Notes on nanobody variants against a MarR family regulator

A single phenylalanine stands out among the leucines, isoleucines and polar side chains of a mostly helical site on the target, a MarR family winged helix-turn-helix transcriptional regulator from Rhodococcus. The sequence used may cover only one domain of the protein. All structures and binding outcomes here were computed, and none was checked by experiment.

Target sequence: MQLLDIHHRLGLEHRTLTRTIDSALRRHGLTHAKFEILDALVSATTAMAIVPLATKLQRHWTTTSSTVERLEAQGLVTRNKNPDNRRQSLVETTARGRAVYSAAQQSLLTLIESP

Starting binder, a nanobody of 126 residues: QVQLQESGGGLVQAGGSLRLSCAASGSTFSYFSMGWYRQAPGKEREFVAGIYWFGVTRYADSVKGRFTISRDNAKNTVYLQMNSLKPEDTAVYYCAVILVLGGIRLSFNIDAVDYWGQGTQVTVSS

Predicted complex (target, then binder):
């Protein structure tokens, strides 16, 4: 009985939380997918190739590549050839990308901790 | 429903280190906070450390600088690296999940916890 009741509440709360998170991210020009990529790159502290990045996020590499292209168009990441492997592009955040990521984190924190 | 599987507890000498882990399974939800709480014999359960899905962490004052919480969102797993352990850290450590309602608020208040793990014993000998 308690588990079934909690499961129902969790479903309702999840949908509301997802909409609220998406709205907060959108104010910073981000989708969930864009935020996930920025989070992974900031956490790694070094540039990452697309396939390892997609693997870390448990996403298909084509989806990850498309999202990286959109982030690059926004000036939030850069893509450069790996000097040790010319067939590989390395992705890393720009200063603006790190600033947008931090601002997004703060918006989410305010949302979650607001009375 | 969410099931929590803790590991990494044990016996360690003062000054030593342990790493706890907790995996949440059985849930399709992407956005929830996870944390660690502890309960020493004869005391109330208290907050130790927590991490929001979006990477921000919170710590009890008694563990700041010694414990580090981290997460792997793809695996819904949280880790607690405990360094410079003291006998006062001896307790049963519980993993917890907090579901966030749109518009809720409270960070890691113990009353906000929705799912508890079964606990893992950490014993720090002098």
């Amino acid at each position: 009985m308690q588990l079934l009741d909690i499961h129902h509440r969790l479903g309702l709360e999840h949908r509301t939380l997802t909409r609220t998170i998406d709205s907060a991210l959108r104010r910073h020009g981000l989708t969930h997918a864009k935020f996930e990529i920025l989070d992974a790159l900031v956490s790694a502290t070094t540039a990452m190739a697309i396939v390892p990045l997609a693997t870390k996020l448990q996403r298909h590499w084509t989806t990850t590549s498309s999202t990286v292209e959109r982030l690059e168009a926004q000036g939030l990441v850069t893509r450069n050839k790996n000097p040790d492997n010319r067939r590989q592009s390395l992705v890393e955040t720009t200063a603006r990308g790190r600033a947008v990521y931090s601002a997004a984190q703060q918006s989410l924190l305010t949302l979650i901790e607001s009375p | 429903q969410v099931q929590l599987q803790e590991s990494g507890g044990g016996l360690v000498q003062a000054g030593g280190s342990l790493r706890l882990s907790c995996a949440a399974s059985g849930s399709t939800f992407s956005y929830f906070s996870m944390g660690w709480y502890r309960q020493a014999p004869g005391k109330e359960r208290e907050f130790v450390a927590g991490i929001y899905w979006f990477g921000v962490t919170r710590y009890a004052d008694s563990v700041k600088g010694r414990f580090t919480i981290s997460r792997d969102n793809a695996k819904n797993t949280v880790y607690l690296q405990m360094n410079s352990l003291k006998p006062e850290d001896t307790a049963v450590y519980y993993c917890a999940v907090i579901l966030v309602l749109g518009g809720i608020r409270l960070s890691f208040n113990i009353d906000a916890v929705d799912y508890w793990g079964q606990g893992t014993q950490v014993t720090v000998s002098s």

Residues were numbered sequentially along each chain, without an antibody numbering scheme. Each variant was made from, and compared with, the best design up to that point, called the parent sequence. Edited positions are always the binder's.

Variant 1. Val100 in CDR3, which rested against the target's helical Leu17, was changed to Ala. Predicted binding was sharply reduced, and the edit was dropped. The variant could not be placed on the target with confidence. Alanine lacks valine's two methyl branches, so it may have been too short to cover the leucine or to support the loop.

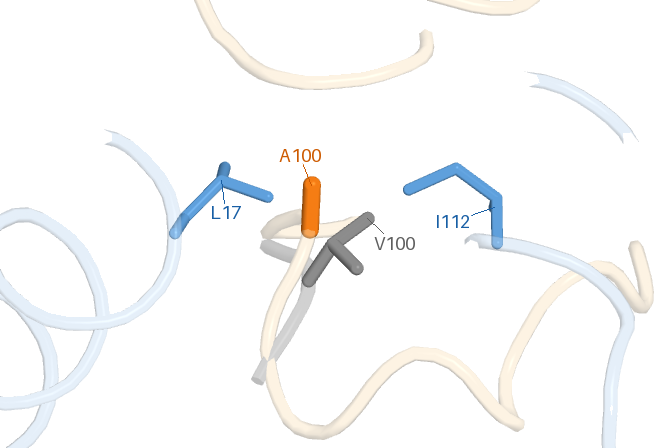
Val100 to Ala near the target's Leu17 and Ile112, overlaid on the parent's pose, with the old side chain gray, the new one orange and target residues blue. Dashes in these pictures mark polar contacts in a single prediction; some don't hold up in repeat predictions, and the text doesn't count them.

Variant 2. Phe29 to Lys in CDR1 was combined with Gly102 to Ala in CDR3. The phenylalanine had lain against the target's His14, while the glycine had no lasting contact. The pair ranked far lower and was discarded. No reliable pose emerged. Trading a ring for a flexible, charged chain could have cost packing, and alanine could have restricted the CDR3 backbone, but the two effects were not separated.

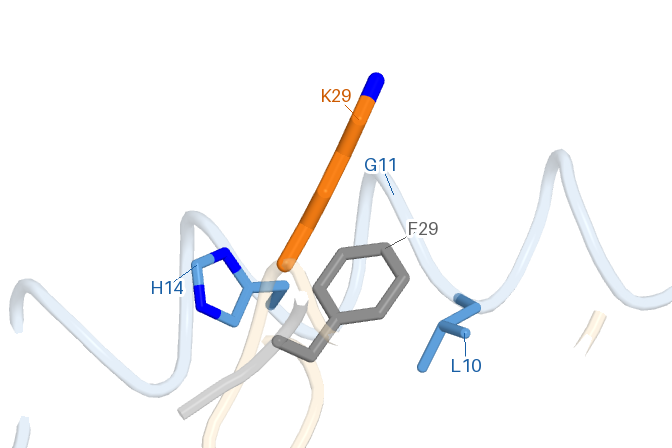
Phe29 to Lys, overlaid on the parent's pose, with the target's Leu10, Gly11 and His14.

Variant 3. Leu101 in CDR3, which only grazed the target's Glu13, became Tyr. The variant ranked worse, so the parent sequence stood. Its placement was uncertain, leaving no new contacts to read. A broad, rigid ring may have been awkward to accommodate at this edge of the interface.

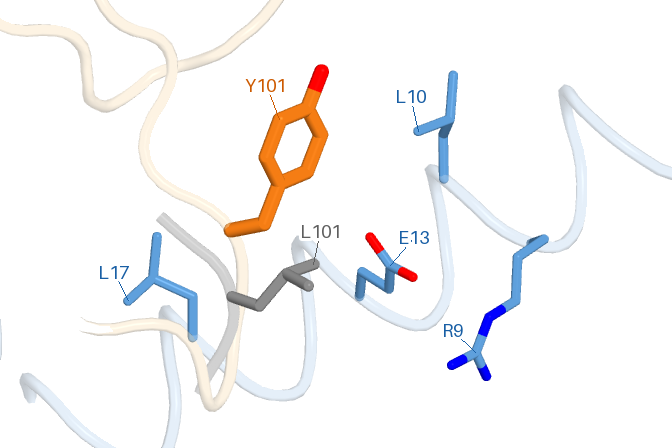
Leu101 to Tyr beside the target's Arg9, Leu10, Glu13 and Leu17.

Variant 4. Ser107 in CDR3, which had no regular partner on the target, was replaced by Asp. This was predicted to be severely damaging and was not kept. The model found no dependable arrangement of the complex. Lost contacts could not explain the result, though the added negative charge may have been repelled by the target's nearby Glu113.

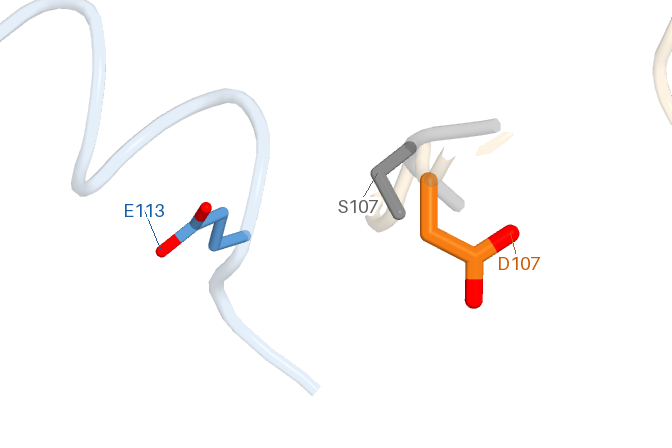
Ser107 to Asp with the target's Glu113.

Variant 5. Two edits were made, Tyr52 to Pro in CDR2 and Arg105 to Tyr in CDR3. Tyr52 had packed against the target's Leu109, Ile112 and Glu113 and hydrogen bonded to that glutamate, while Arg105 had lain along the target's terminal Ser114 and Pro115. Together the edits were expected to hurt binding badly, and both were dropped. No credible pose remained. Proline offers neither an aromatic face nor a hydroxyl and constrains the backbone, but this variant could not assign the loss to either edit.

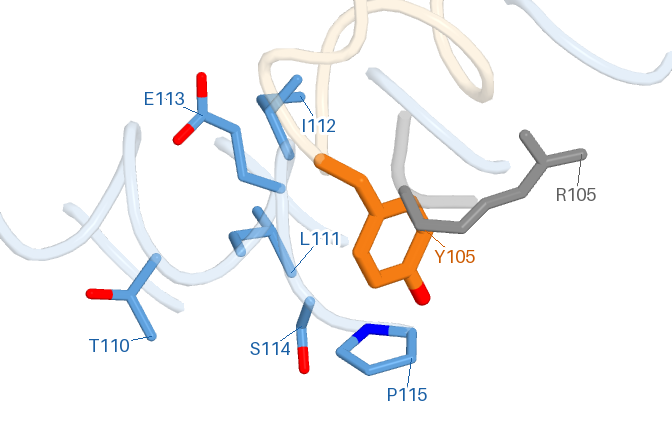
Arg105 to Tyr, overlaid on the parent's pose, beside the target's stretch from Thr110 to Pro115.

Variant 6. Leu101, with its marginal contact to the target's Glu13, was changed to Arg. Predicted binding improved, and this became the parent sequence. The arginine brushed the target's Glu13 and Leu17 without a defined salt bridge. Such light contacts explained little, but a flexible, positive side chain may have suited the neighborhood of the glutamate better than either leucine or tyrosine.

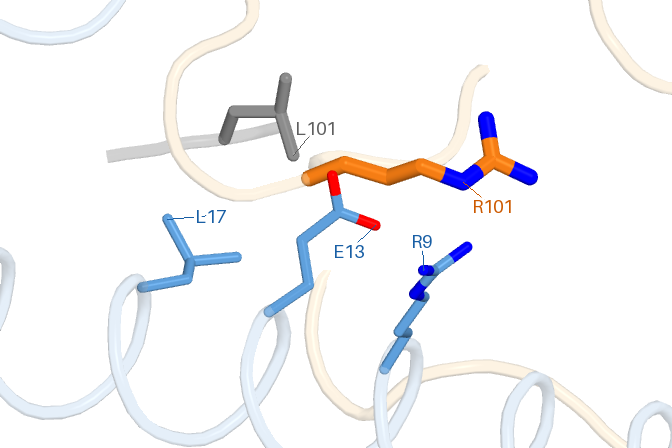
Leu101 to Arg near the target's Arg9, Glu13 and Leu17.

Variant 7. Trp53 in CDR2, which sat against the target's Ile21 and Leu108, became Gln. The variant ranked much worse and was set aside. It had no trustworthy pose. The indole had spanned two hydrophobic residues on separate helices, a role that a smaller, polar amide probably could not fill.

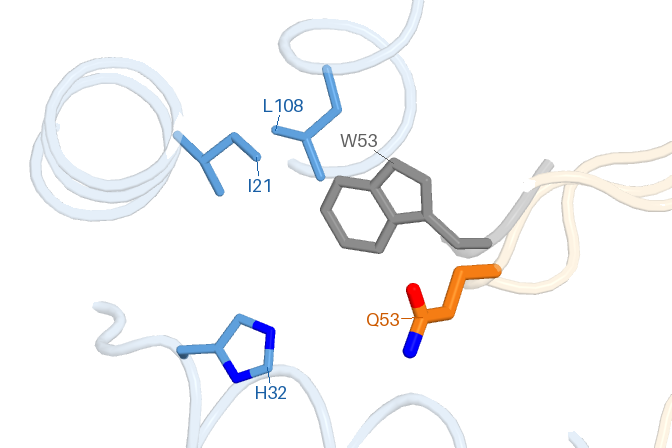
Trp53 to Gln, overlaid on the parent's pose, with the target's Ile21, His32 and Leu108.

Variant 8. Trp53 to Phe was paired with Phe54 to Tyr, both in CDR2. The tryptophan had touched the target's Ile21 and Leu108. Phe54 had nestled among the target's Phe35, Leu108, Leu109 and Ile112, with a backbone hydrogen bond to Gln105. Predicted binding fell steeply, and neither edit was retained. The complex could not be modelled confidently, even though both positions remained aromatic. A smaller ring at 53 may have left a gap, or a hydroxyl at 54 may have intruded on a nonpolar patch.

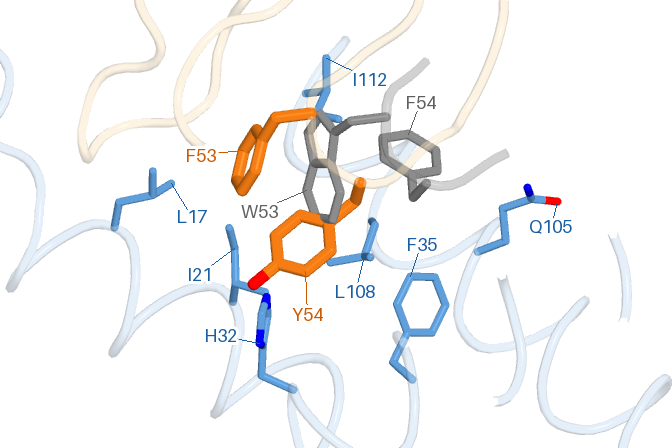
Trp53 to Phe and Phe54 to Tyr among target residues including Ile21, Phe35, Gln105, Leu108 and Ile112.

Variant 9. Phe29 in CDR1 was changed to Ile. In this parent sequence the phenylalanine no longer held a steady contact with the target. The variant ranked lower and was not carried forward. Isoleucine made only a glancing contact with the target's His14. The contacts did not account for the decline, though the aromatic ring may have helped to shape CDR1.

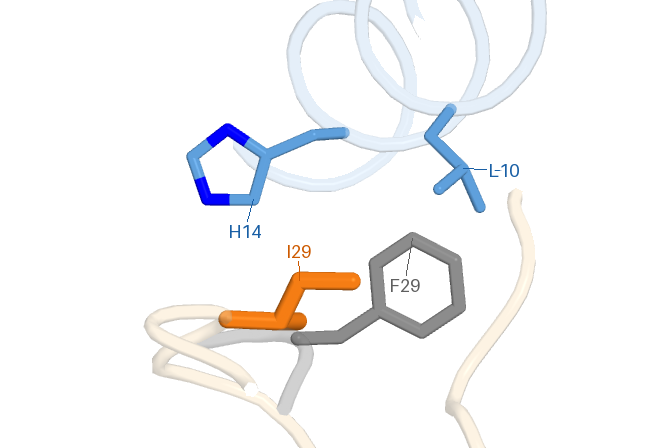
Phe29 to Ile near the target's Leu10 and His14.

Variant 10. Arg105 to Tyr was tried alone, replacing the CDR3 residue that lay against the target's Ser114 and Pro115. It was predicted to be highly damaging, and Arg105 stayed. No convincing pose was obtained. Arginine's reach or positive charge may have mattered near the target's Glu113 and chain end. This edit could have been enough to explain variant 5, so the effect of proline at 52 remained unknown.

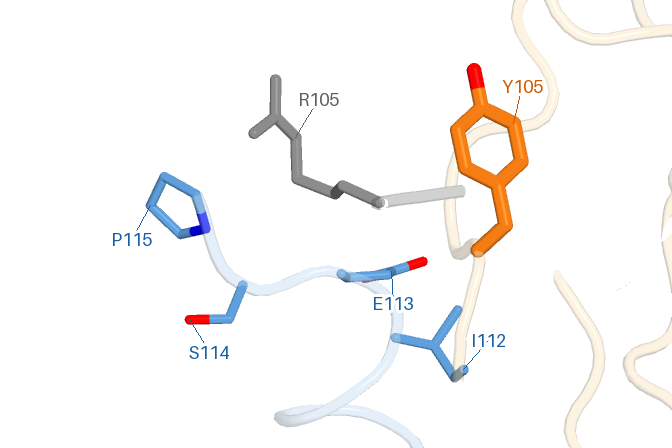
Arg105 to Tyr, overlaid on the parent's pose, with the target's Ile112, Glu113, Ser114 and Pro115.

Variant 11. Leu106 to Gly and Ile110 to Val were introduced together in CDR3. Leu106 had packed against the target's Ile112 and shared a backbone-to-backbone hydrogen bond with it, whereas Ile110 had no persistent contact. The pair was predicted to be advantageous, and both edits entered the parent sequence. Gly106 kept only a faint contact with the target's Ile112, and Val110 stayed clear of the target. The gain was therefore not explained by contacts. Smaller residues may have let the loop settle more easily, but neither edit could be credited alone.

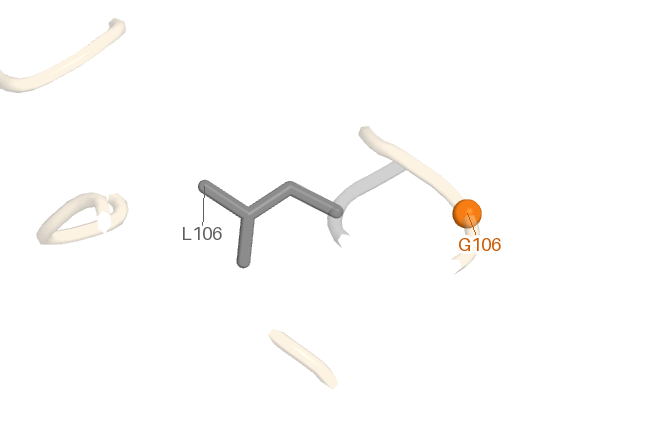
Leu106 to Gly, with the old binder overlaid on the new pose and no target residue near enough to be drawn.

Variant 12. Phe54 in CDR2 was replaced by Glu. Its ring had been surrounded by the target's Phe35, Leu108, Leu109 and Ile112, and its backbone had bonded to Gln105. The variant ranked far worse and was abandoned. It yielded no well-defined pose. Removing the ring and pushing a carboxylate into this hydrophobic cluster would likely forfeit packing and strip water from a charge with no partner.

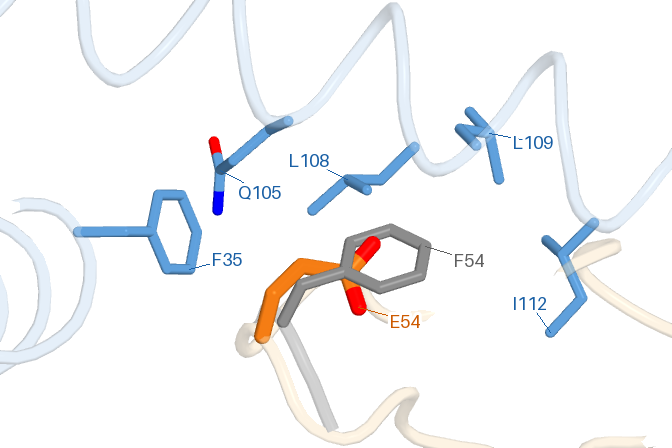
Phe54 to Glu, overlaid on the parent's pose, amid the target's Phe35, Gln105, Leu108, Leu109 and Ile112.

Variant 13. Ile104 in CDR3, which had no consistent contact with the target, became Met. Predicted binding was essentially unchanged, and the parent sequence kept Ile104. The methionine reached the target's Leu17 and Ile112. That extra packing brought no clear benefit, perhaps because it was offset by the cost of ordering a flexible side chain.

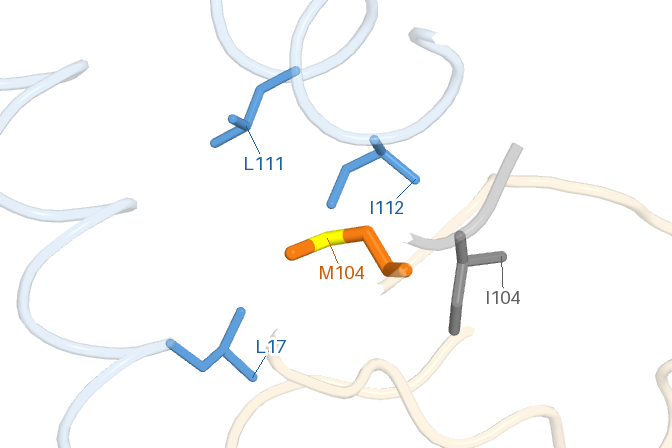
Ile104 to Met with the target's Leu17, Leu111 and Ile112.

Variant 14. Gly55 in CDR2, which had just skimmed the target's Gln105, was changed to Arg. The variant ranked higher and became the parent sequence. Arg55 packed against the target's Asp39, formed a salt bridge with it, and hydrogen bonded to its backbone and to Ser43. The pose also shifted. The binder's Phe29 regained the target's His14, Tyr31 gained a hydrogen bond to Asp22, and Trp53 reached Phe35. Meanwhile the binder's Tyr31 left the target's Leu17, and Arg105 left Ser114 and Pro115. A long, positive side chain probably suited this acidic, polar patch, although the shift may have contributed too.

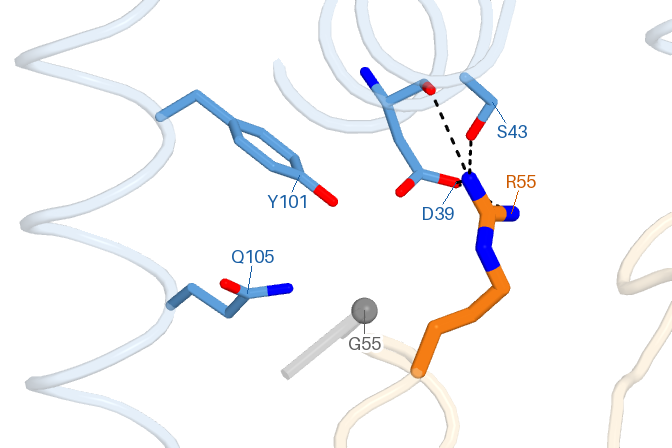
Gly55 to Arg near the target's Asp39, Ser43, Tyr101 and Gln105.

Variant 15. Phe29, now resting on the target's His14 again, was changed to Leu. The edit was expected to hurt binding and was not adopted. Leucine held no stable contact, and the pose moved. The binder's Tyr31 lost its packing with the target's Thr18 and its hydrogen bond to Asp22, and Leu99 lost a backbone hydrogen bond to His14. New contacts, from the binder's Tyr31 to the target's Leu17 and from Ile104 to Leu17 and Thr20, apparently did not compensate. Together with the isoleucine result, this suggested that position 29 needed the ring's shape as well as hydrophobicity.

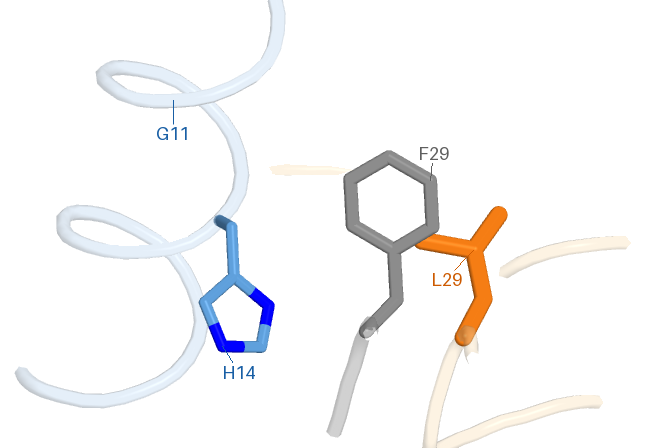
Phe29 to Leu beside the target's Gly11 and His14.

The best design overall was variant 14, which carried Gly55 to Arg, Leu101 to Arg, Leu106 to Gly and Ile110 to Val. It ranked far better than the starting nanobody, and its interface was predicted with confidence.

Final sequence: QVQLQESGGGLVQAGGSLRLSCAASGSTFSYFSMGWYRQAPGKEREFVAGIYWFRVTRYADSVKGRFTISRDNAKNTVYLQMNSLKPEDTAVYYCAVILVRGGIRGSFNVDAVDYWGQGTQVTVSS

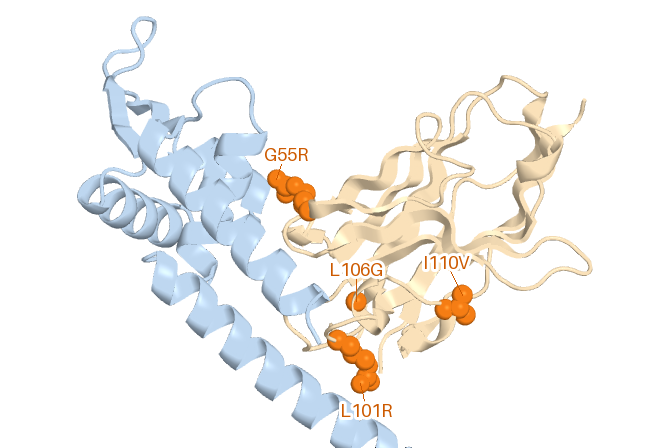
The whole final complex, with the target pale blue, the binder pale orange and the side chains that differ from the start as orange spheres.

Against this target, the predictions favored an aromatic CDR2 core, with the binder's Trp53 and Phe54 covering the hydrophobic surface formed by the target's Ile21, Phe35, Leu108, Leu109 and Ile112. Around that core they favored side chains able to pair with the target's acidic residues: Arg55 with Asp39, Tyr52 and Arg58 with Glu113, and Tyr31 with Asp22. Of these pairings, only the first was isolated by an edit. Near the target's His14, the binder's Phe29 was preferred to aliphatic replacements, while Ser30 and Leu99 supplied backbone hydrogen bonds.

In CDR3, the predictions favored arginine at 101, the smaller Gly106 and Val110 as a pair, and keeping Val100 and Arg105, although those two were edited only before the pose shifted. They argued against a small polar side chain at 53, negative charge at 54 or 107, tyrosine at 101 or 105, and even the conservative double swap of the rings at 53 and 54.